Substitutions in a minibinder against a DUF1232 domain-containing protein

Target, a DUF1232 domain-containing protein or one domain of it: MAEIKKFVHHGASQVNQRILEGIHKNLPMLKIEFARIDAPKFPHLVEQLEFLADVIEDFMEGADKDVPLGAVAEAAFALAYVHKQTDLIPDSIPGMGYADDSSVVRCVLMENERILKEYAIRHDLEWDNVTVKP

Starting binder, 66 residues: GPNSPSEKKEERKLELKFFESVLKFVTEEAEMYQKSDKLSKKEKKQKKKYFDEEIALIEKQIKKLQ

This is the structural model for those sequences.
Amino acid sequence: MAEIKKFVHHGASQVNQRILEGIHKNLPMLKIEFARIDAPKFPHLVEQLEFLADVIEDFMEGADKDVPLGAVAEAAFALAYVHKQTDLIPDSIPGMGYADDSSVVRCVLMENERILKEYAIRHDLEWDNVTVKP
Amino acid sequence: GPNSPSEKKEERKLELKFFESVLKFVTEEAEMYQKSDKLSKKEKKQKKKYFDEEIALIEKQIKKLQ
Repeated sequence: MAEIKKFVHHGASQVNQRILEGIHKNLPMLKIEFARIDAPKFPHLVEQLEFLADVIEDFMEGADKDVPLGAVAEAAFALAYVHKQTDLIPDSIPGMGYADDSSVVRCVLMENERILKEYAIRHDLEWDNVTVKP
Repeated sequence: GPNSPSEKKEERKLELKFFESVLKFVTEEAEMYQKSDKLSKKEKKQKKKYFDEEIALIEKQIKKLQ
């Protein structure tokens, strides 16, 4: 787990304003892409991604002002990692399973659990529906 | 801009350790199912097939990064 945290933290540290703006502009397309993920070994992955996408969207549009930039950057890195067609994630292996994606997304959720639970409360979302399990 | 050769080497080391950690967790979960006294032989065979495919992909990525 410590090495997964280091990987996520390093990736998040490279997320700048231009990258956040790019992800925000592409969120409708990314949500469609993520909804089509077929990962029976990781049945919660799509809901976890959709939750993180909503956090980014609300932050970028000013609908939420309390999620800190650090948490938004980690969420953005997670979406970029799963998408794999960005400058942040060069040299992805085609046909890779979803264990690495699940590990990144769950790491972001666990590292920011208090912050994201508070976000869910502010927006009348069910935190129990956002599991940290695979 | 692009990372220096030294920074690229450090990023590759970080990525390698990341995949090694993912492999460890997947392997430990696979072993847990094989050692369970609550699964039938058929259920263990199905779990082994599912985990073997994931493990092979992770090992391929590790070899590429080495």

The site combines helical target residues, including Ile4, Phe7, Ala99 and Asp100, with loops around Lys41 and from Pro90 to Tyr98. The binder meets it with two helices. All structures and effects on binding here are computational judgments from a model, and none is measured. Each step starts from the working design, the best so far, and is compared with it.

1. Q: Binder Val22, in the first helix, rests against target Ala99 and Asp100. Binder Glu54, in the second, touches target Gly97 and Ala99 and hydrogen-bonds to the latter's backbone. Would Val22Phe+Glu54Phe make the binder better? A: Probably not; it looks far worse, and the model cannot place it reliably. One ring may crowd a tight spot, and the other cannot make glutamate's hydrogen bond.

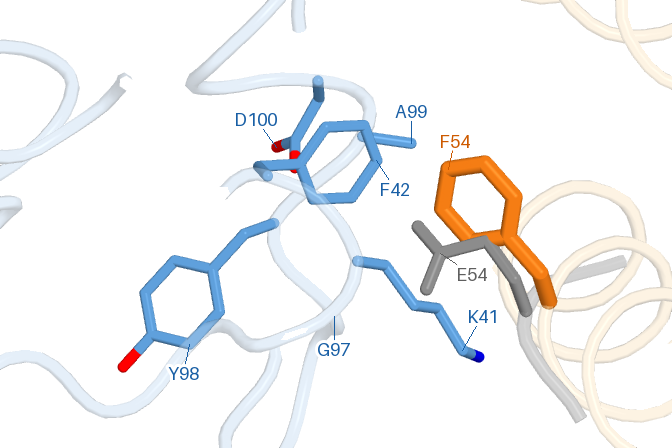
Glu54Phe overlaid on the earlier pose near target Lys41 and Ala99, with the old side chain gray, the new one orange and target residues blue. The close-ups each come from a single predicted structure, whose polar contacts are dashed; only those that persist from model to model count as bonds in the text.

2. Q: Binder Glu20, in the first helix, has no lasting contact with the target. Does Glu20Gln improve binding? A: No, it is predicted to be roughly neutral, so the starting design stays. Glutamine also makes no lasting contact, suggesting that this charge matters little.

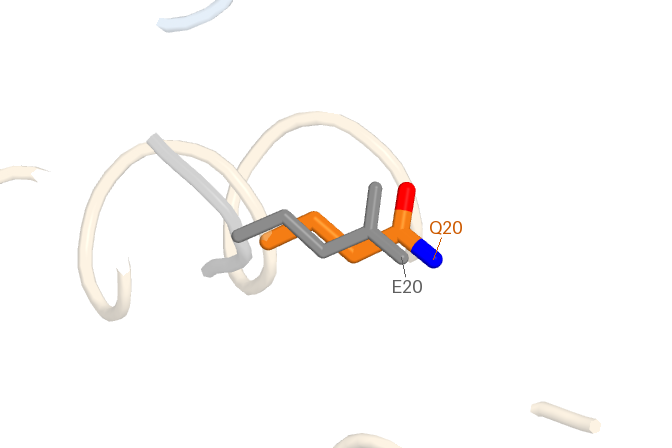
Glu20Gln, with no target residue near enough to draw.

3. Q: Binder Val22 meets target Ala99 and Asp100, while binder Ala56, in the second helix, has no regular partner. Is it correct to say that Val22Ile+Ala56Glu outperforms the working design? A: No, it is predicted to underperform, and its placement is uncertain. Even one extra carbon may be too much at position 22, though the new charge at 56 could also be responsible.

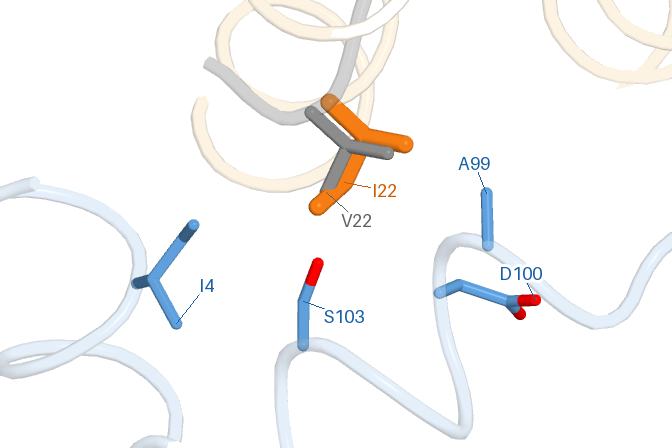
Val22Ile beside target Ile4, Ala99, Asp100 and Ser103.

4. Q: In the binder's first helix, Ser21 touches target Ile4, and Phe25 touches target Met1 and Ile4. If I introduce Ser21Gly+Phe25Leu, does binding go down? A: No, predicted binding rises sharply, and this becomes the working design. Gly21 grazes target Glu3 and Ile4, and Leu25 grazes target Ile4, Ser103 and Arg106. Binder Glu29 gains a salt bridge to target Arg106, and binder Phe19 and Tyr50 reach target Ile93 and Pro40, respectively. Binder Glu11 and Glu15 let go of target His10 and Phe7. Smaller side chains may let the helix settle differently, but neither substitution is tested alone.

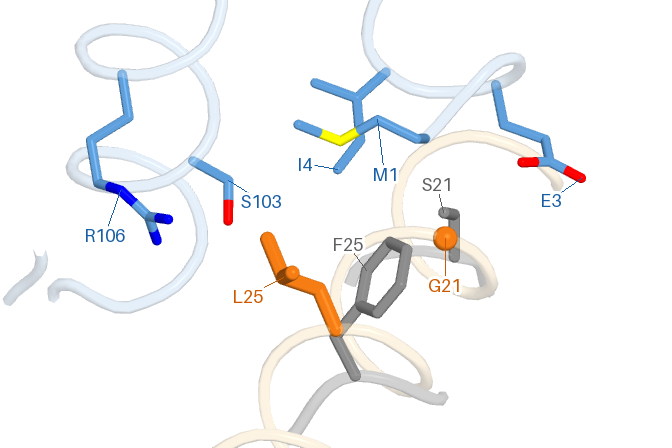
Ser21Gly+Phe25Leu with target Met1, Glu3, Ile4, Ser103 and Arg106.

5. Q: Binder Leu57, in the second helix, lies against target Met96. Would Leu57Ser make the binder better? A: Probably not; it looks much worse, with no dependable bound arrangement. Small, polar serine probably removes hydrophobic packing, either against the target or between the binder's helices.

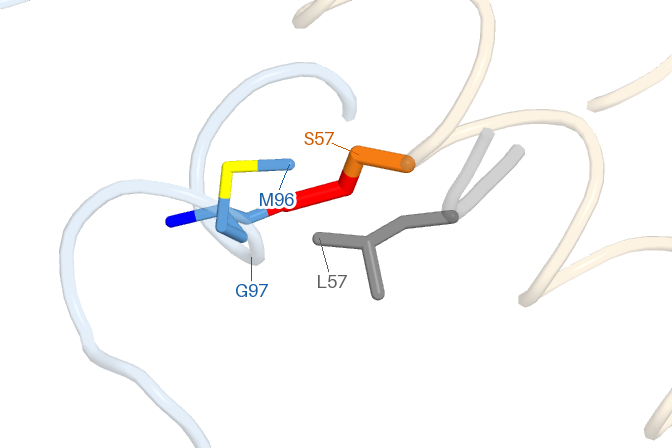
Leu57Ser near target Met96 and Gly97.

6. Q: Binder Lys17, in the first helix, touches target Glu3. Binder Glu54 now contacts target Phe42 and Gly97, forms a salt bridge with Lys41 and hydrogen-bonds to the backbone of Tyr98 and Ala99. Does Lys17Asn+Glu54Met improve binding? A: No, it makes modelled binding far worse. Asn17 still touches target Glu3, while Met54 keeps only packing against target Phe42 and Ala99. Binder Tyr50 loses target Pro40, and binder Gln61 loses its hydrogen bond to target Ser92. Losing glutamate's polar bonds is a likely cause, though removing the positive charge near Glu3 may contribute.

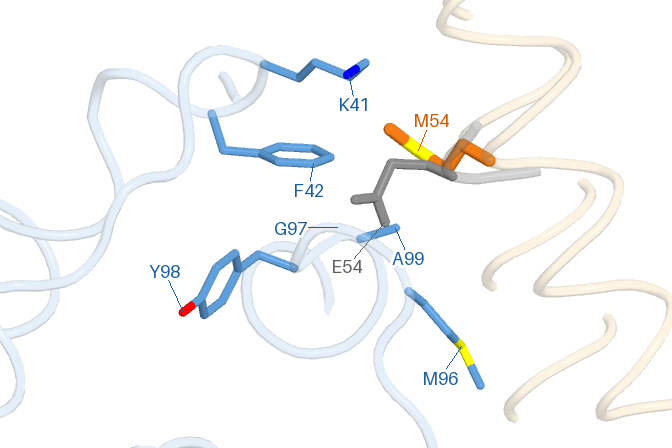
Glu54Met among target Lys41, Phe42, Tyr98 and Ala99.

7. Q: Binder Val22 now sits against target Ile4, Ala99 and Asp100, while binder Glu53, in the second helix, has no persistent contact. Is it correct to say that Val22Lys+Glu53Tyr outperforms the working design? A: No, it is computed to fall far short, and no trustworthy complex emerges. Despite the nearby aspartate, a long, charged lysine probably fits valine's space poorly. Tyr53's share is unknown.

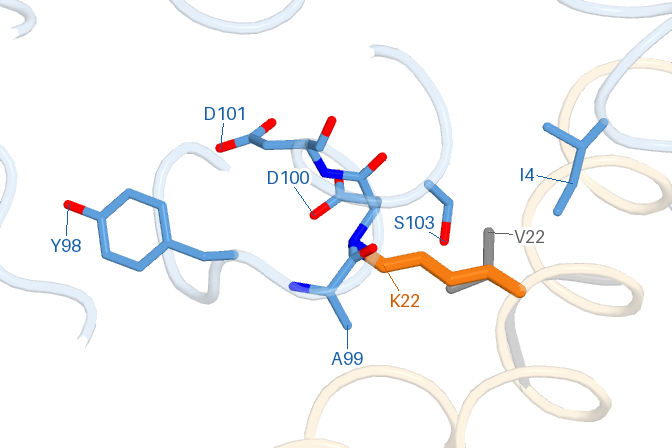
Val22Lys overlaid on the earlier pose near target Ile4, Ala99 and Asp100.

8. Q: Binder Leu14, in the first helix, leans on target Lys6, Phe7 and His10, and binder Leu57 on target Met96. If I introduce Leu14Ser+Leu57Thr, does binding go down? A: Yes, it is predicted to drop steeply, leaving the binder's position unresolved. Both substitutions trade leucine for a smaller polar residue, probably sacrificing hydrophobic packing.

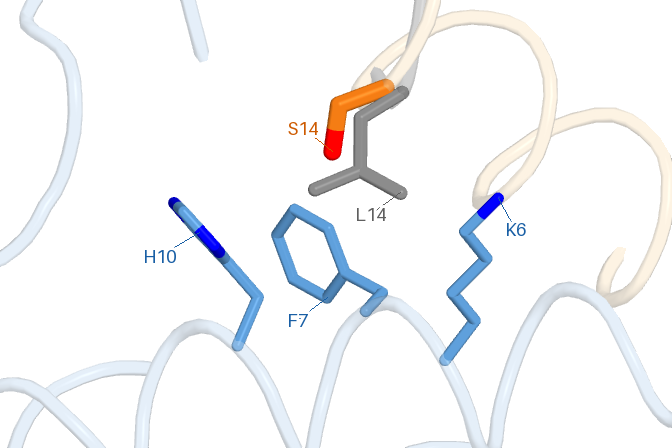
Leu14Ser overlaid on the earlier pose beside target Lys6, Phe7 and His10.

9. Q: Would Leu14Lys, changing only the binder residue against target Lys6, Phe7 and His10, make the binder better? A: Probably not; it looks far worse, and the model finds no convincing fit. Lysine may cover Phe7 less well while bringing a like charge close to Lys6.

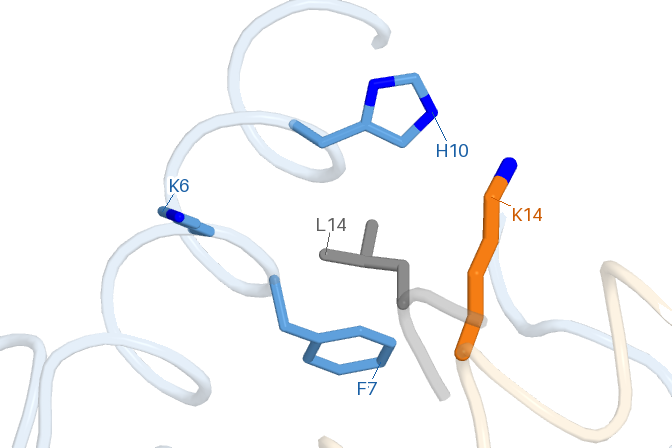
Leu14Lys beside target Lys6, Phe7 and His10.

10. Q: Binder Phe18, in the first helix, nestles among target Ile4, Phe7, Tyr81, Asp100 and Val104. Binder Gln61, in the second, touches target Pro94 and hydrogen-bonds to the Ser92 backbone. Does Phe18Val+Gln61Arg improve binding? A: No, predicted binding is much worse, and the new contacts cannot be read reliably. Valine probably underfills a largely hydrophobic pocket, and arginine may disturb the loop contact.

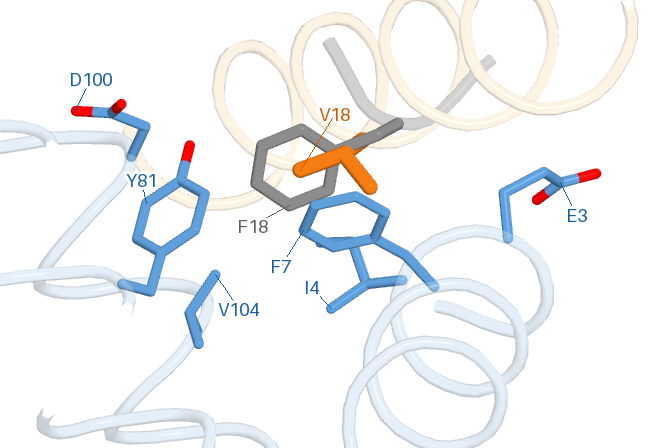
Phe18Val among target Ile4, Phe7, Tyr81 and Val104.

11. Q: Binder Phe18 occupies that pocket, and binder Tyr50, in the second helix, lies against target Pro40 and Lys41. Is it correct to say that Phe18Trp+Tyr50Leu outperforms the working design? A: No, it is expected to bind far less well, and it lacks a well-defined placement. Tryptophan may overfill the pocket, while leucine may cover the loop less well than tyrosine.

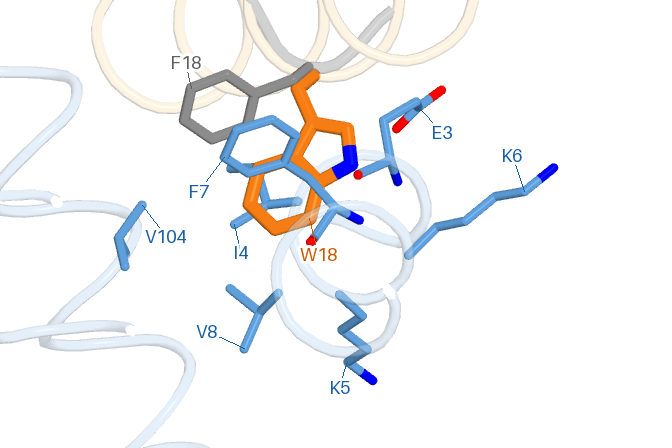
Phe18Trp overlaid on the earlier pose near target Ile4, Phe7 and Val104.

12. Q: Binder Glu15, in the first helix, now touches target Pro90 and hydrogen-bonds to Ser92. If I introduce Glu15Pro, does binding go down? A: Yes, it drops in the prediction. Pro15 only brushes target Ser92, and binder Tyr50 and Glu54 lose target Pro40 and Gly97, respectively. Proline lacks the backbone hydrogen that a helix uses, so it may distort this one.

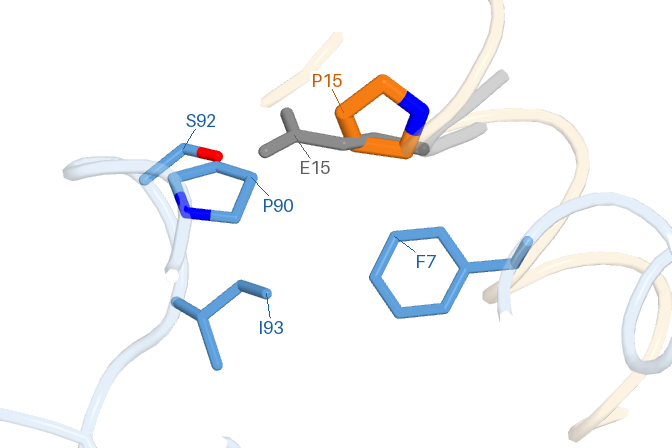
Glu15Pro near target Phe7, Pro90, Ser92 and Ile93.

13. Q: Binder Phe51, in the second helix, only skims target Lys41. Would Phe51Met make the binder better? A: Probably, yes; it is predicted to bind better and becomes the working design. Met51 has no lasting target contact, so the contacts do not explain the gain.

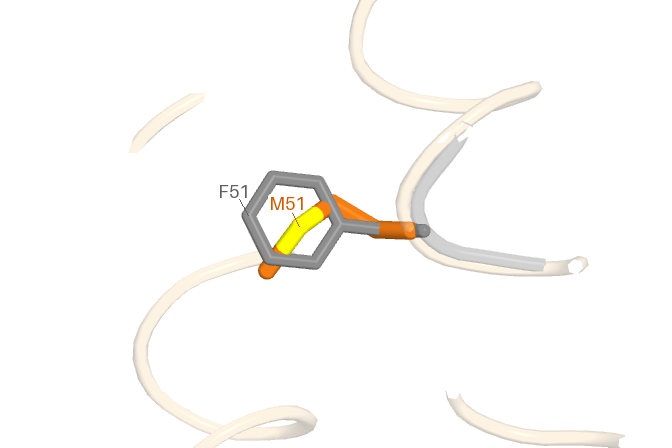
Phe51Met, with no target residue near enough to draw.

14. Q: Binder Gly21 lightly touches target Met1, Glu3 and Ile4, while binder Gln61 engages target Ser92 and Pro94. Does Gly21Ala+Gln61Lys improve binding? A: No, computed binding is far worse. Ala21 presses against target Ile4, and Lys61 loses the loop. Binder Glu15 and Phe19 also lose loop contacts, while binder Glu11 picks up target His10 and Gln14, and Glu15 returns to target Phe7. The helix may be slipping back toward its starting position.

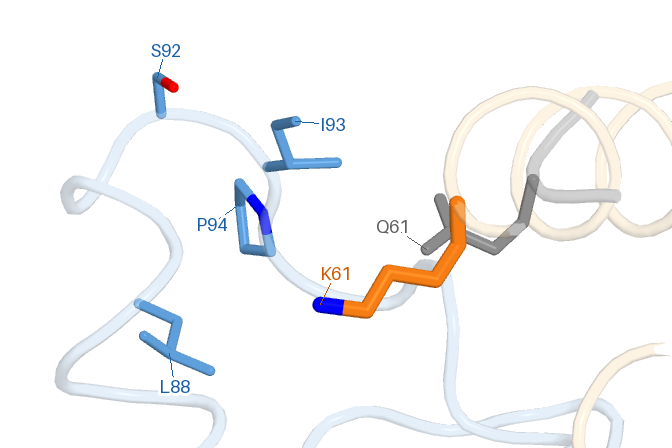
Gln61Lys near target Leu88, Ser92, Ile93 and Pro94.

15. Q: Is it correct to say that Gly21Ala alone, at the binder position skimming target Met1, Glu3 and Ile4, outperforms the working design? A: No, it is predicted to underperform by a wide margin. Ala21 again meets target Ile4, while binder Glu15 loses its hydrogen bond to target Ser92, Glu29 its salt bridge to target Arg106, and Tyr50 its contact with target Pro40. Alanine usually stabilizes a helix better than glycine, but here its methyl group seems to prevent a close approach.

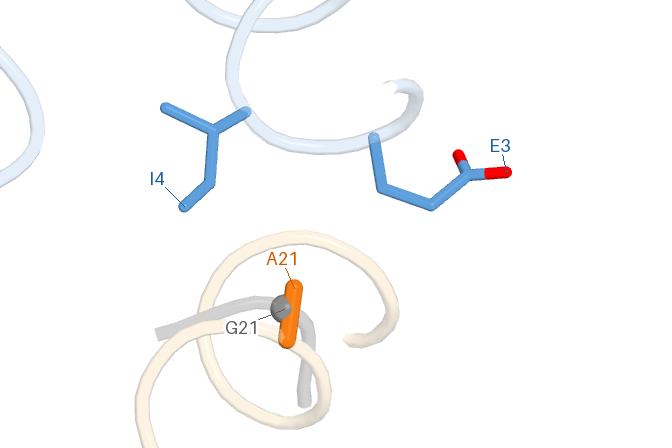
Gly21Ala beside target Glu3 and Ile4.

16. Q: Binder Glu15 contacts target Pro90 and Ser92, while binder Met51 has no regular partner. If I introduce Glu15Val+Met51Tyr, does binding go down? A: No, it is predicted to go up, and both substitutions join the working design. Val15 keeps target Pro90 without the Ser92 hydrogen bond, and Tyr51 grazes target Lys41, Phe42 and Pro134. Binder Glu11 and Phe19 gain target Pro90 and Pro94, respectively, while binder Ile58 loses target Ala99. Nonpolar contact may suit these prolines, but either substitution could account for the gain.

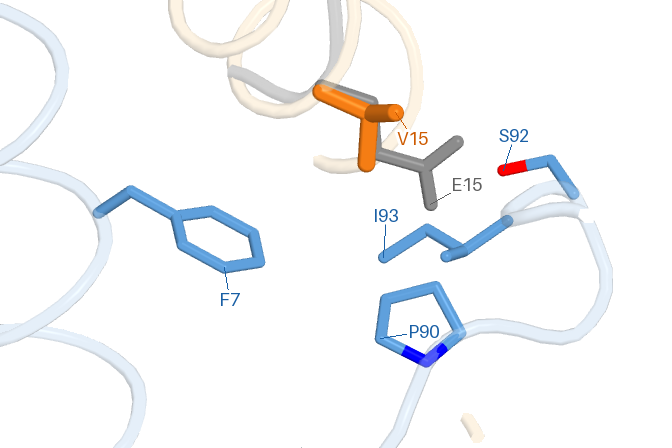
Glu15Val near target Phe7, Pro90, Ser92 and Ile93.

17. Q: Binder Phe18 still sits among target Ile4, Phe7, Tyr81, Asp100 and Val104, and binder Tyr33, in the first helix, just reaches target Pro134. Would Phe18Trp+Tyr33Phe make the binder better? A: Probably not; it looks far worse and cannot be positioned with confidence. Both variants carrying Trp18 fare poorly, suggesting that the ring is too large, though each has a second substitution.

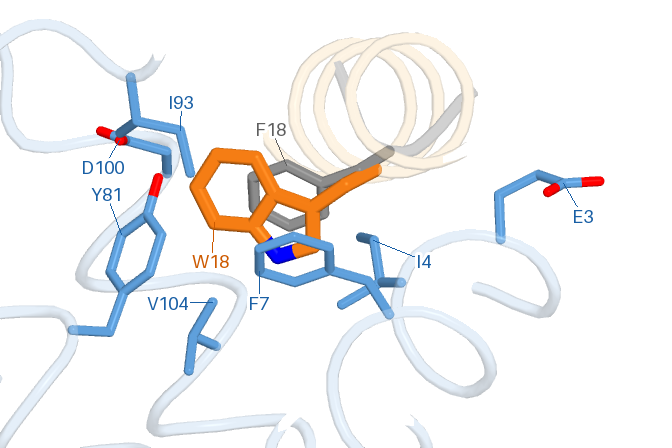
Phe18Trp overlaid on the earlier pose among target Ile4, Phe7, Tyr81 and Val104.

The best design comes from step 16 and carries Glu15Val+Ser21Gly+Phe25Leu+Phe51Tyr. It is predicted to bind far better than the start, with a confidently modelled interface.

Its sequence: GPNSPSEKKEERKLVLKFFEGVLKLVTEEAEMYQKSDKLSKKEKKQKKKYYDEEIALIEKQIKKLQ

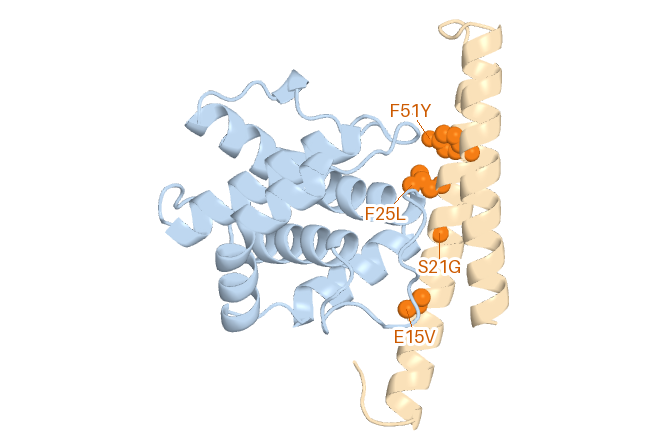
The final complex, with the target pale blue, the binder pale orange and side chains that differ from the start as orange spheres.

The predictions favor a first binder helix with a closely fitted hydrophobic face: Leu14 against target Phe7 and His10, Phe18 in the pocket by target Tyr81 and Val104, and compact Val22 against target Ala99. They favor glycine at binder position 21, opposite target Ile4, with Leu25 alongside. Binder Val15 and Phe19 cover the target loop from Pro90 to Pro94, although Val15, Leu25 and Tyr51 are supported only by paired substitutions.

The favored polar contacts run from binder Glu54 to target Lys41 and the Tyr98 and Ala99 backbone, from binder Glu29 to target Arg106, and from binder Gln61 to the target Ser92 backbone. Binder Tyr50 and Glu53 also engage target Lys41. In the binder, the predictions argue against alanine at 21, lysine at 14, proline at 15 and serine at 57. With less certainty, because the evidence comes from pairs, they also disfavor resizing Phe18, enlarging Val22 or making Glu54 nonpolar.